A minibinder for intraflagellar transport protein 22

The target is intraflagellar transport protein 22 from Amphibalanus amphitrite.

Target sequence: MVKIKLLLVGPVQSGKTHLANFLADAFEFSGDEYWPTKGARILEFDVRDINVNNRKDKVDVELWDVSGDRQYEGCWPAIQHEANGVLFVYSASRVERDARELEALYTSFVQQQGLRDSQCLVIAHQQGADPGHAGKLPGSSFATIPQVDANLDANTNQIRSDFNGYVSQVAGMVSEAREKAERDIVGK

Starting binder: RARIYYFLSREALSKEYREKVEALLRKNGVDPDAFFKYFPLLPVDGSLEKVLIFIKIFQEALKNQ

This is the structural model for those sequences.
């Protein structure tokens, strides 16, 4: 069994909380989704039948839905502690408005934490039947990070498949690093 | 079956849980007033494991100023 800690980050009103509820199969209402999360909230769930290094396994996910409100930045060091991956969520209709904020999030959550781009995923959140075209996030920071589209009104199977593929990749990396560390101890 | 945990202020913690957190802080040589000034919100998952992480980070911050 593999456990991974994932951070879901993005600007306020990116639809991040609604997406987190969907991905976690959360059945309880969080109340008004338009009210900003204080600090973060943590969703613990499992994902079954995940291919982890060519073996089917259950992966325990600890998903931290991080507040987009900058007044809670003081919590970020604790939120970032030993995180295995970062998912960036932005509204496809607001990419130009939010590009600088997304770049700052990359610097703090990825670069300064020593995470690799392969531990990251970008989710372009689209709403309703009037989709803007999701442009690729500008800037070299996101150039090698995979981007997927999420429209909870239209392609929910694809979003879940893309998320499960990301979980498989991160869990594979975590499992491989743990096995290497165990071999190094025994091999001495 | 997702379980959801929220960040709560010192005043929003239940009395029982707050007393456990503050006892843990004092056991680790940490003044609760200083700690909660630095971390106004804590995750509440019914255990103290995440609180220990916050204590570690607080102590590292004190060493760096």
């Amino acid at each position: 069994m593999v456990k991974i800690k994932l951070l879901l980050v993005g600007p306020v009103q990116s639809g991040k909380t609604h997406l987190a509820n969907f991905l976690a199969d959360a059945f309880e209402f969080s109340g008004d989704e338009y009210w900003p999360t204080k600090g973060a909230r943590i969703l613990e769930f499992d994902v079954r039948d995940i291919n982890v290094n060519n073996r089917k396994d259950k992966v325990d996910v600890e998903l931290w839905d991080v507040s987009g409100d900058r007044q809670y930045e003081g919590c970020w060091p604790a939120i970032q502690h030993e995180a295995n991956g970062v998912l960036f969520v932005y509204s496809a209709s607001r990419v130009e408005r939010d590009a600088r904020e997304l770049e700052a999030l990359y610097t703090s959550f990825v670069q300064q934490q020593g995470l690799r781009d392969s531990q990251c995923l970008v989710i372009a959140h689209q709403q309703g039947a009037d989709p803007g075209h999701a442009g690729k996030l500008p800037g070299s920071s996101f150039a090698t990070i995979p981007q997927v589209d999420a429209n909870l009104d239209a392609n929910t199977n694809q979003i879940r498949s893309d998320f499960n593929g990301y979980v498989s990749q991160v869990a594979g990396m975590v499992s491989e690093a743990r096995e290497k560390a165990e071999r190094d101890i025994v091999g001495k | 079956r997702a379980r959801i945990y929220y960040f709560l202020s010192r005043e929003a913690l239940s009395k029982e849980y707050r007393e456990k957190v503050e006892a843990l802080l004092r056991k680790n040589g940490v003044d609760p007033d200083a700690f909660f000034k630095y971390f106004p919100l804590l995750p509440v998952d019914g255990s103290l494991e995440k609180v220990l992480i916050f204590i570690k980070i607080f102590q590292e911050a004190l060493k760096n100023q």

Every structure and binding effect described here is predicted by computation, not measured.

1. The binder substitutions A2H, Y5R and P43Q are predicted to diminish binding sharply. In the starting design, A2 rests against the target's A24 and A26, Y5 lies over target I42 and E44, and P43 only grazes I42. The mutant has no reliable bound structure, so the cause is unclear. The starting sequence remains the working design.

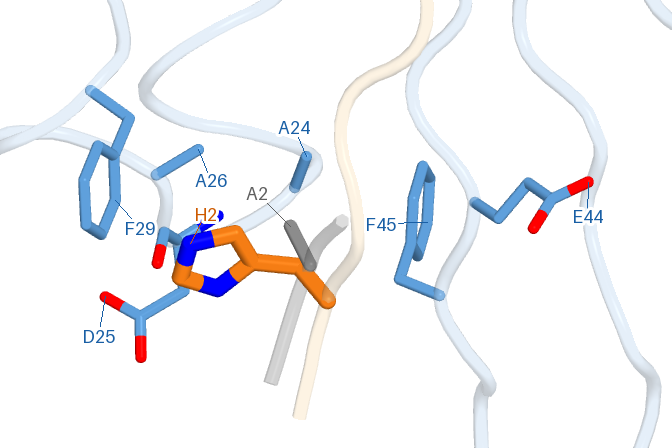
A2H beside target A24, A26 and F45, with the old side chain gray, the new one orange and target residues blue. These views use one predicted model apiece and draw its polar contacts as dashes; the discussion ignores those that don't recur across predictions.

2. R3H with F54N also brings a large predicted drop in binding. Binder R3 pairs its backbone with target E44, and F54 packs against target A78. The mutant cannot be placed with confidence. A small polar amide may suit that nonpolar contact poorly, but the pair is discarded without separating their effects.

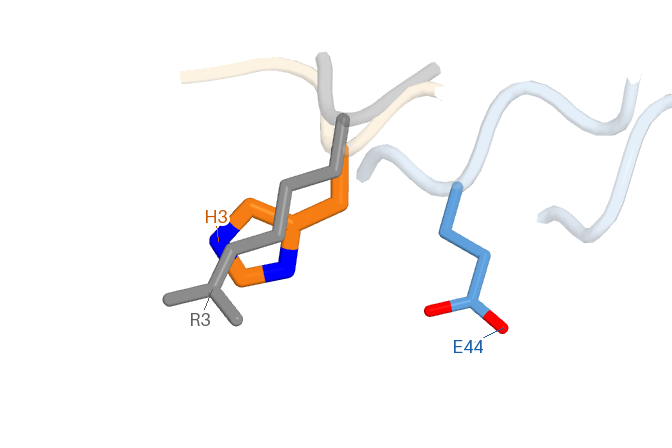
R3H beside target E44.

3. Together, A12E, K56Y and L62K are predicted to boost binding greatly. Binder E12 forms a salt bridge with target K38, where alanine had no lasting contact. Y56 packs on target H81, which lysine only brushed, plausibly because a flat ring offers histidine more surface. Position 62 stays off the interface. The credit cannot be divided, and all three enter the working design.

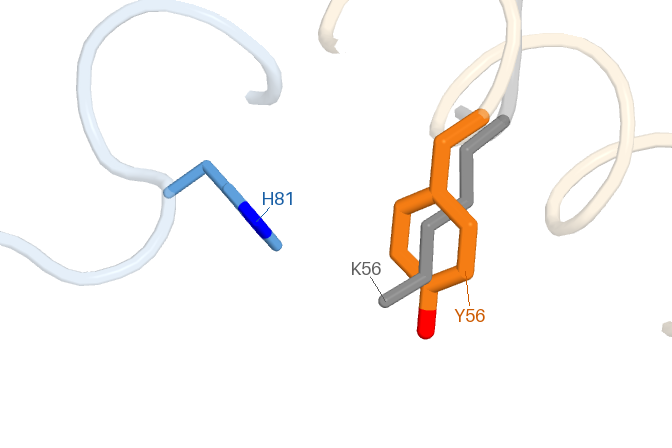
K56Y beside target H81.

4. Predicted binding holds level with R1N, R3K and E12D. Binder position 1 gives up packing on target F27, while K3 keeps the backbone hydrogen bond to target E44. The shorter D12 no longer reaches target K38, which suggests that this salt bridge is dispensable. The working design is unchanged.

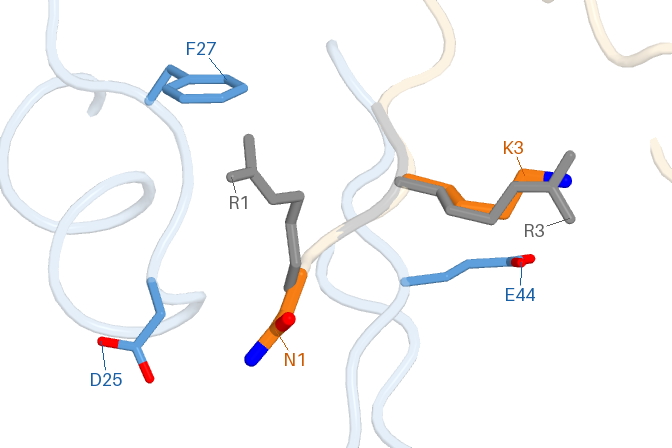
R1N and R3K with target D25, F27 and E44.

5. F7L, L41K and I57V are predicted to diminish binding severely. Binder L7 keeps the target's G39, A40 and C75 but loses I42, W64 and I79. K41 still packs on target K38 and Y72, bringing like charges together, and the bridge from binder E12 to K38 disappears. V57 trades target A78 for P77. Poorer packing and repulsion may both contribute, and the mutant is dropped.

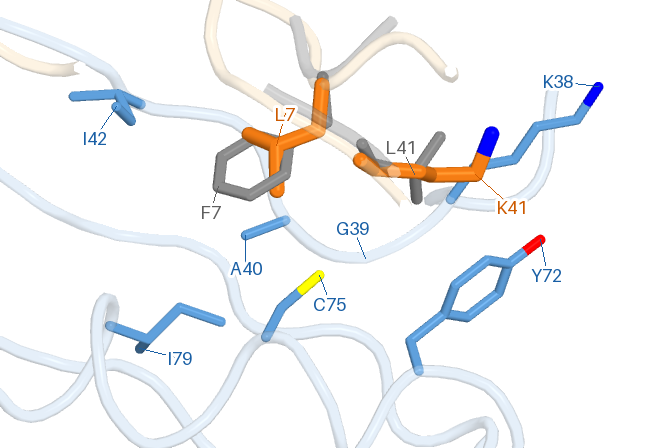
F7L and L41K among target K38, I42, Y72 and I79.

6. A2V paired with I57V is predicted to boost binding. Binder position 2 shifts from target A24 to A26, and V57 adds target P77 to its contacts with A78 and H81. Compact, branched hydrophobic side chains appear to fit both sites, and I57V alone seems unlikely to explain the previous loss. Both valines join the working design.

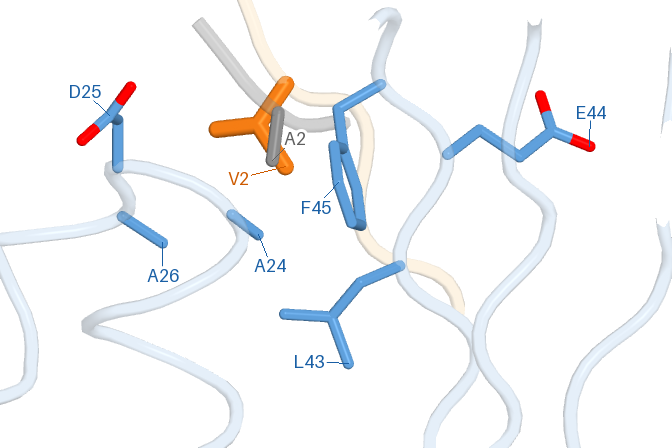
A2V near target A24, A26 and L43.

7. With Y17D, L41A and A61I, predicted binding falls steeply. Only binder L41 had steady contacts, with target K38 and Y72, and the mutant gives no trustworthy complex. Y17 and A61 lie in the binder's first and third helices, so a disturbed fold is possible, though unproven. None is kept.

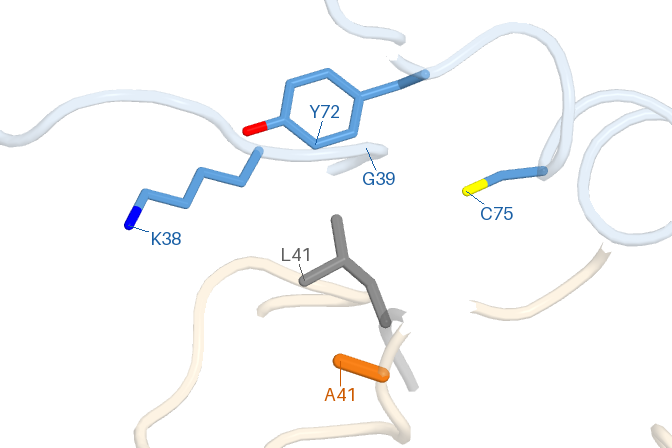
L41A near target K38, Y72 and C75.

8. The combination of I4L, F7L and F39Q is predicted to diminish binding. Binder L4 keeps target F29 and L43 and adds R41, but L7 loses target W64 and C75. The polar Q39 merely skims target C75 and A78, where phenylalanine packed, and binder K50 loses its salt bridge to target E62. Thinner hydrophobic cover is a plausible cause. The working design stands.

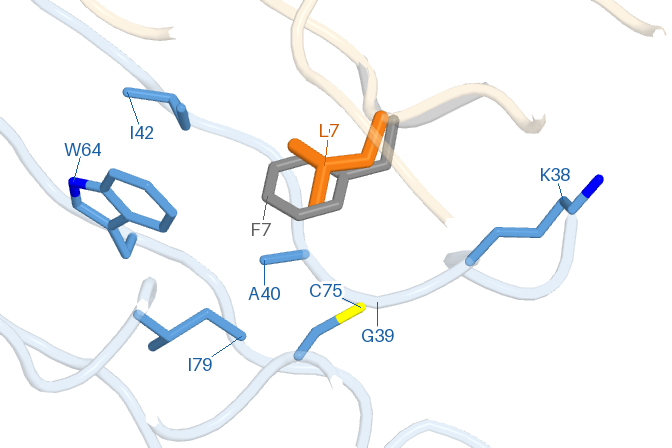
F7L among target A40, I42, W64 and C75.

9. S9P, Y38I and L41A give a predicted boost in binding. Binder P9 packs on target K38, where serine had no steady contact, and I38 newly grazes target G74 and C75. A41 releases K38 but holds target Y72, which binder P40 now also contacts. Binder F7 gains a backbone hydrogen bond to target A40. Proline may stiffen its loop while alanine makes room, so L41A alone probably does not explain mutant 7. All three are carried into the working design.

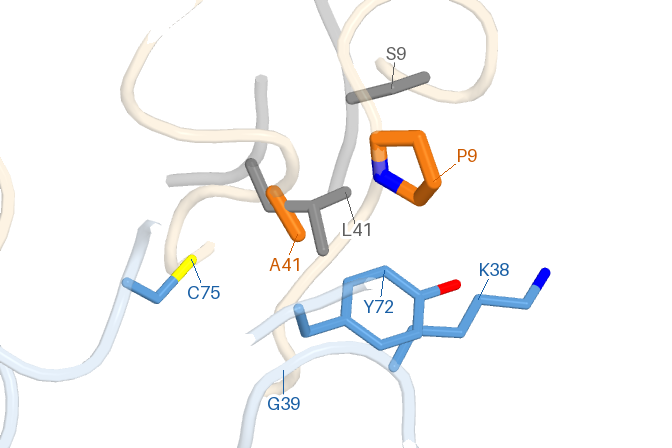
L41A and S9P near target K38 and Y72.

10. Y5D and F54A are predicted to diminish binding. Binder D5 keeps its backbone bond to target I42, but loses tyrosine's packing on I42 and E44 and its hydrogen bond to E44. It also puts an acid near that glutamate. A54 loses target C75 and hardly reaches A78, while binder V57 slips off target A78 and H81. Either lost ring could matter, and neither substitution is kept.

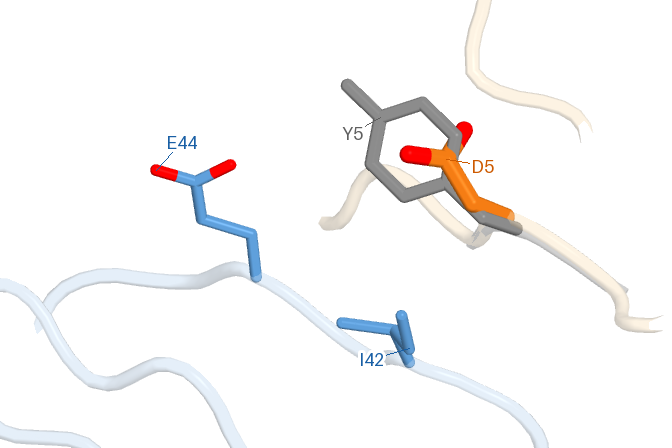
Y5D beside target I42 and E44.

11. I4Q, Y5H and E12L leave predicted binding about the same. Binder Q4 still packs on target F29 and L43 and adds a hydrogen bond to R41. H5 preserves both the packing on target I42 and the hydrogen bond to E44. L12 rests on target K38 without a salt bridge, again suggesting that the charge is optional. The working design stays.

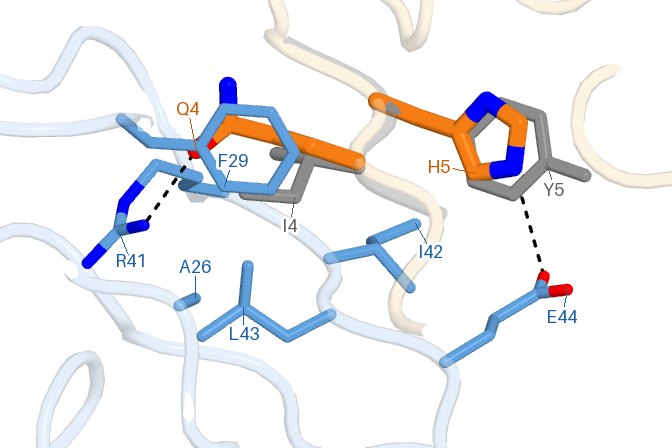
I4Q and Y5H with target F29, R41, I42, L43 and E44.

12. A large predicted loss of binding follows P9S, Y17E and Y56F. Binder P9 and Y56 had packed on target K38 and H81 respectively, but the mutant has no dependable bound structure. Earlier designs bind with S9 in the models. Mutant 7 also put an acid at position 17, casting suspicion on that site without isolating it. The mutant is set aside.

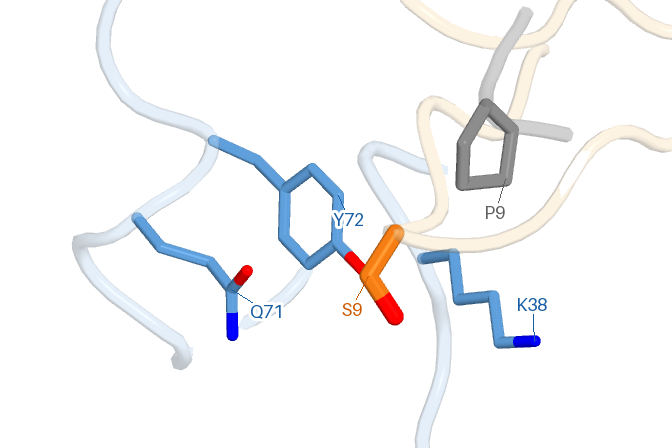
P9S, laid onto the earlier design's pose, near target K38, Q71 and Y72.

13. F39M, F54W and Y56W are predicted to diminish binding greatly. Binder M39 barely reaches target G74 and C75, on which phenylalanine packed. W54 exchanges target C75 for W64 and I79 while keeping A78, and W56 stays on target H81. Binder I53 loses target W64, and V57 loses H81, so the larger rings may be displacing their own helix. Nothing is carried forward.

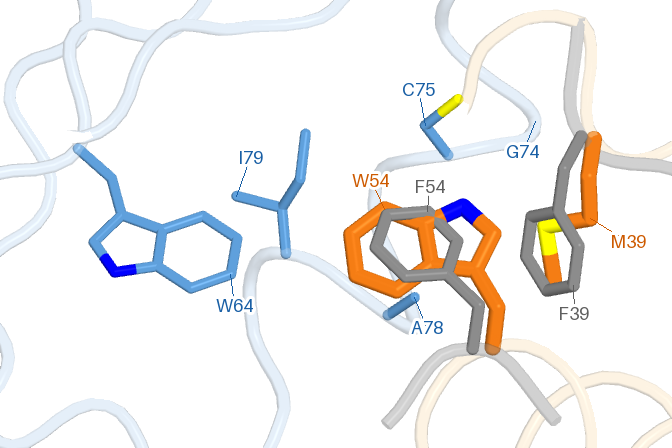
F54W and F39M among target W64, G74, C75, A78 and I79.

14. Little changes in predicted binding with R1E, Y5W and F7M. Binder position 1 stays marginal, and W5 reproduces tyrosine's contacts with target I42 and E44. M7 gains target C75 but loses I42, W64, I79 and the backbone bond to A40. The contacts do not explain this tolerance, which cautions against blaming earlier losses on F7L alone. The working design is retained.

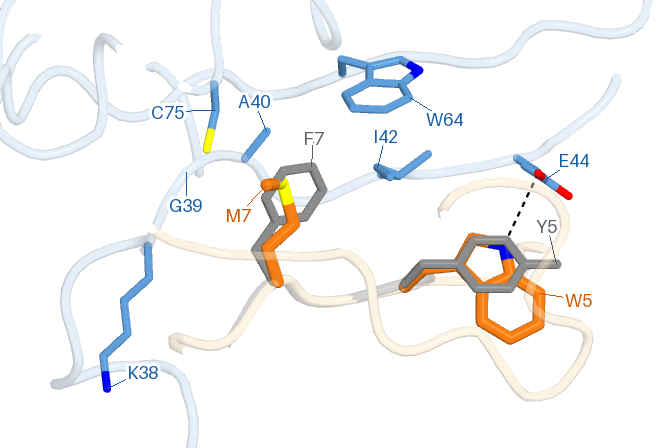
F7M and Y5W with target A40, I42, E44, W64 and C75.

15. V2K, F7N and F39Y are predicted to diminish binding sharply. Binder K2 gains a salt bridge and a hydrogen bond with target D25 but leaves L43. Y39 keeps target G74 and C75 and adds A78. N7 holds only target A40, abandoning G39, I42, W64 and I79. A polar amide in this hydrophobic site is the likeliest cause, though not an isolated one. The mutant is discarded.

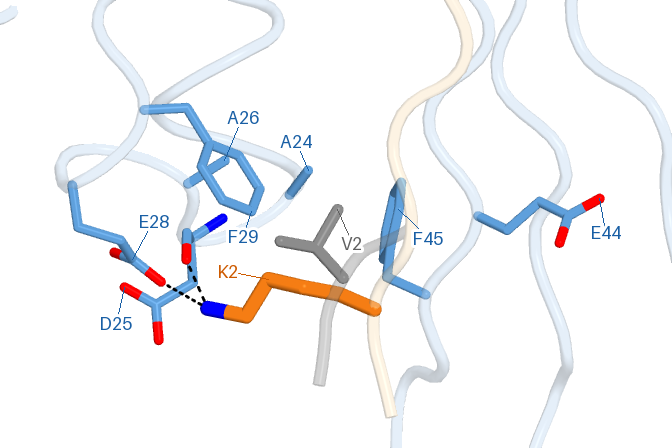
V2K near target D25, A26 and F45.

16. R3Y, I4L and I38V make no appreciable difference to predicted binding. Binder Y3 loses the salt bridge to target E44 but keeps the backbone bond, which may matter more. L4 holds target F29 and L43 and adds R41, and V38 only grazes target G74. The working design is unchanged.

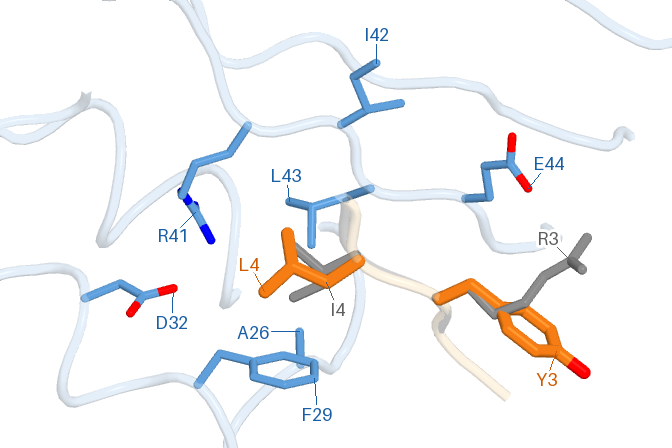
I4L and R3Y with target F29, R41, L43 and E44.

The best design overall is mutant 9, which carries A2V, S9P, A12E, Y38I, L41A, K56Y, I57V and L62K. Its modelled interface is confident, and it is predicted to bind far better than the start.

Final binder: RVRIYYFLPREELSKEYREKVEALLRKNGVDPDAFFKIFPALPVDGSLEKVLIFIYVFQEAKKNQ

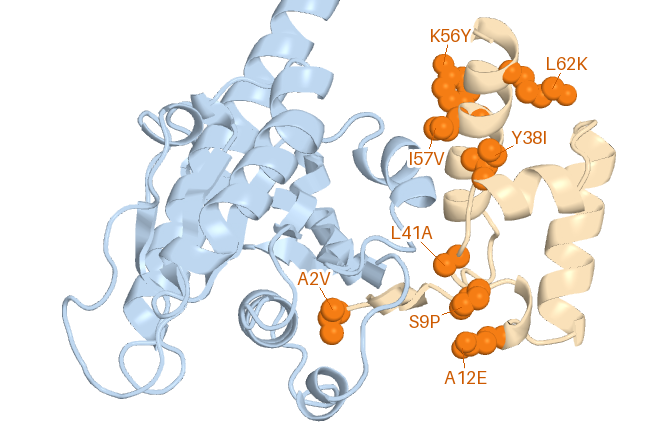
The final complex, with the target pale blue, the binder pale orange and side chains that differ from the start as orange spheres.

The predictions favor a binder strand whose positions 3, 5 and 7 pair through the backbone with target E44, I42 and A40. They favor valine at binder position 2, a ring at 5 (tyrosine, histidine or tryptophan), and phenylalanine, or possibly methionine, at 7. Positions 1, 3, 4 and 12 accept varied side chains. Near target K38 and Y72, the preferred binder combination includes P9, P40 and A41.

The other main surface spans target W64 and G74 to H81. It is best covered in these models by binder F39, I53, F54, Y56 and V57, with K50 bridging to target E44 and E62 nearby. Since substitutions always come in groups, the cautions are inferences: avoid acids at binder positions 5 and 17, leucine or asparagine at 7, lysine at 41, and replacing F39 or F54.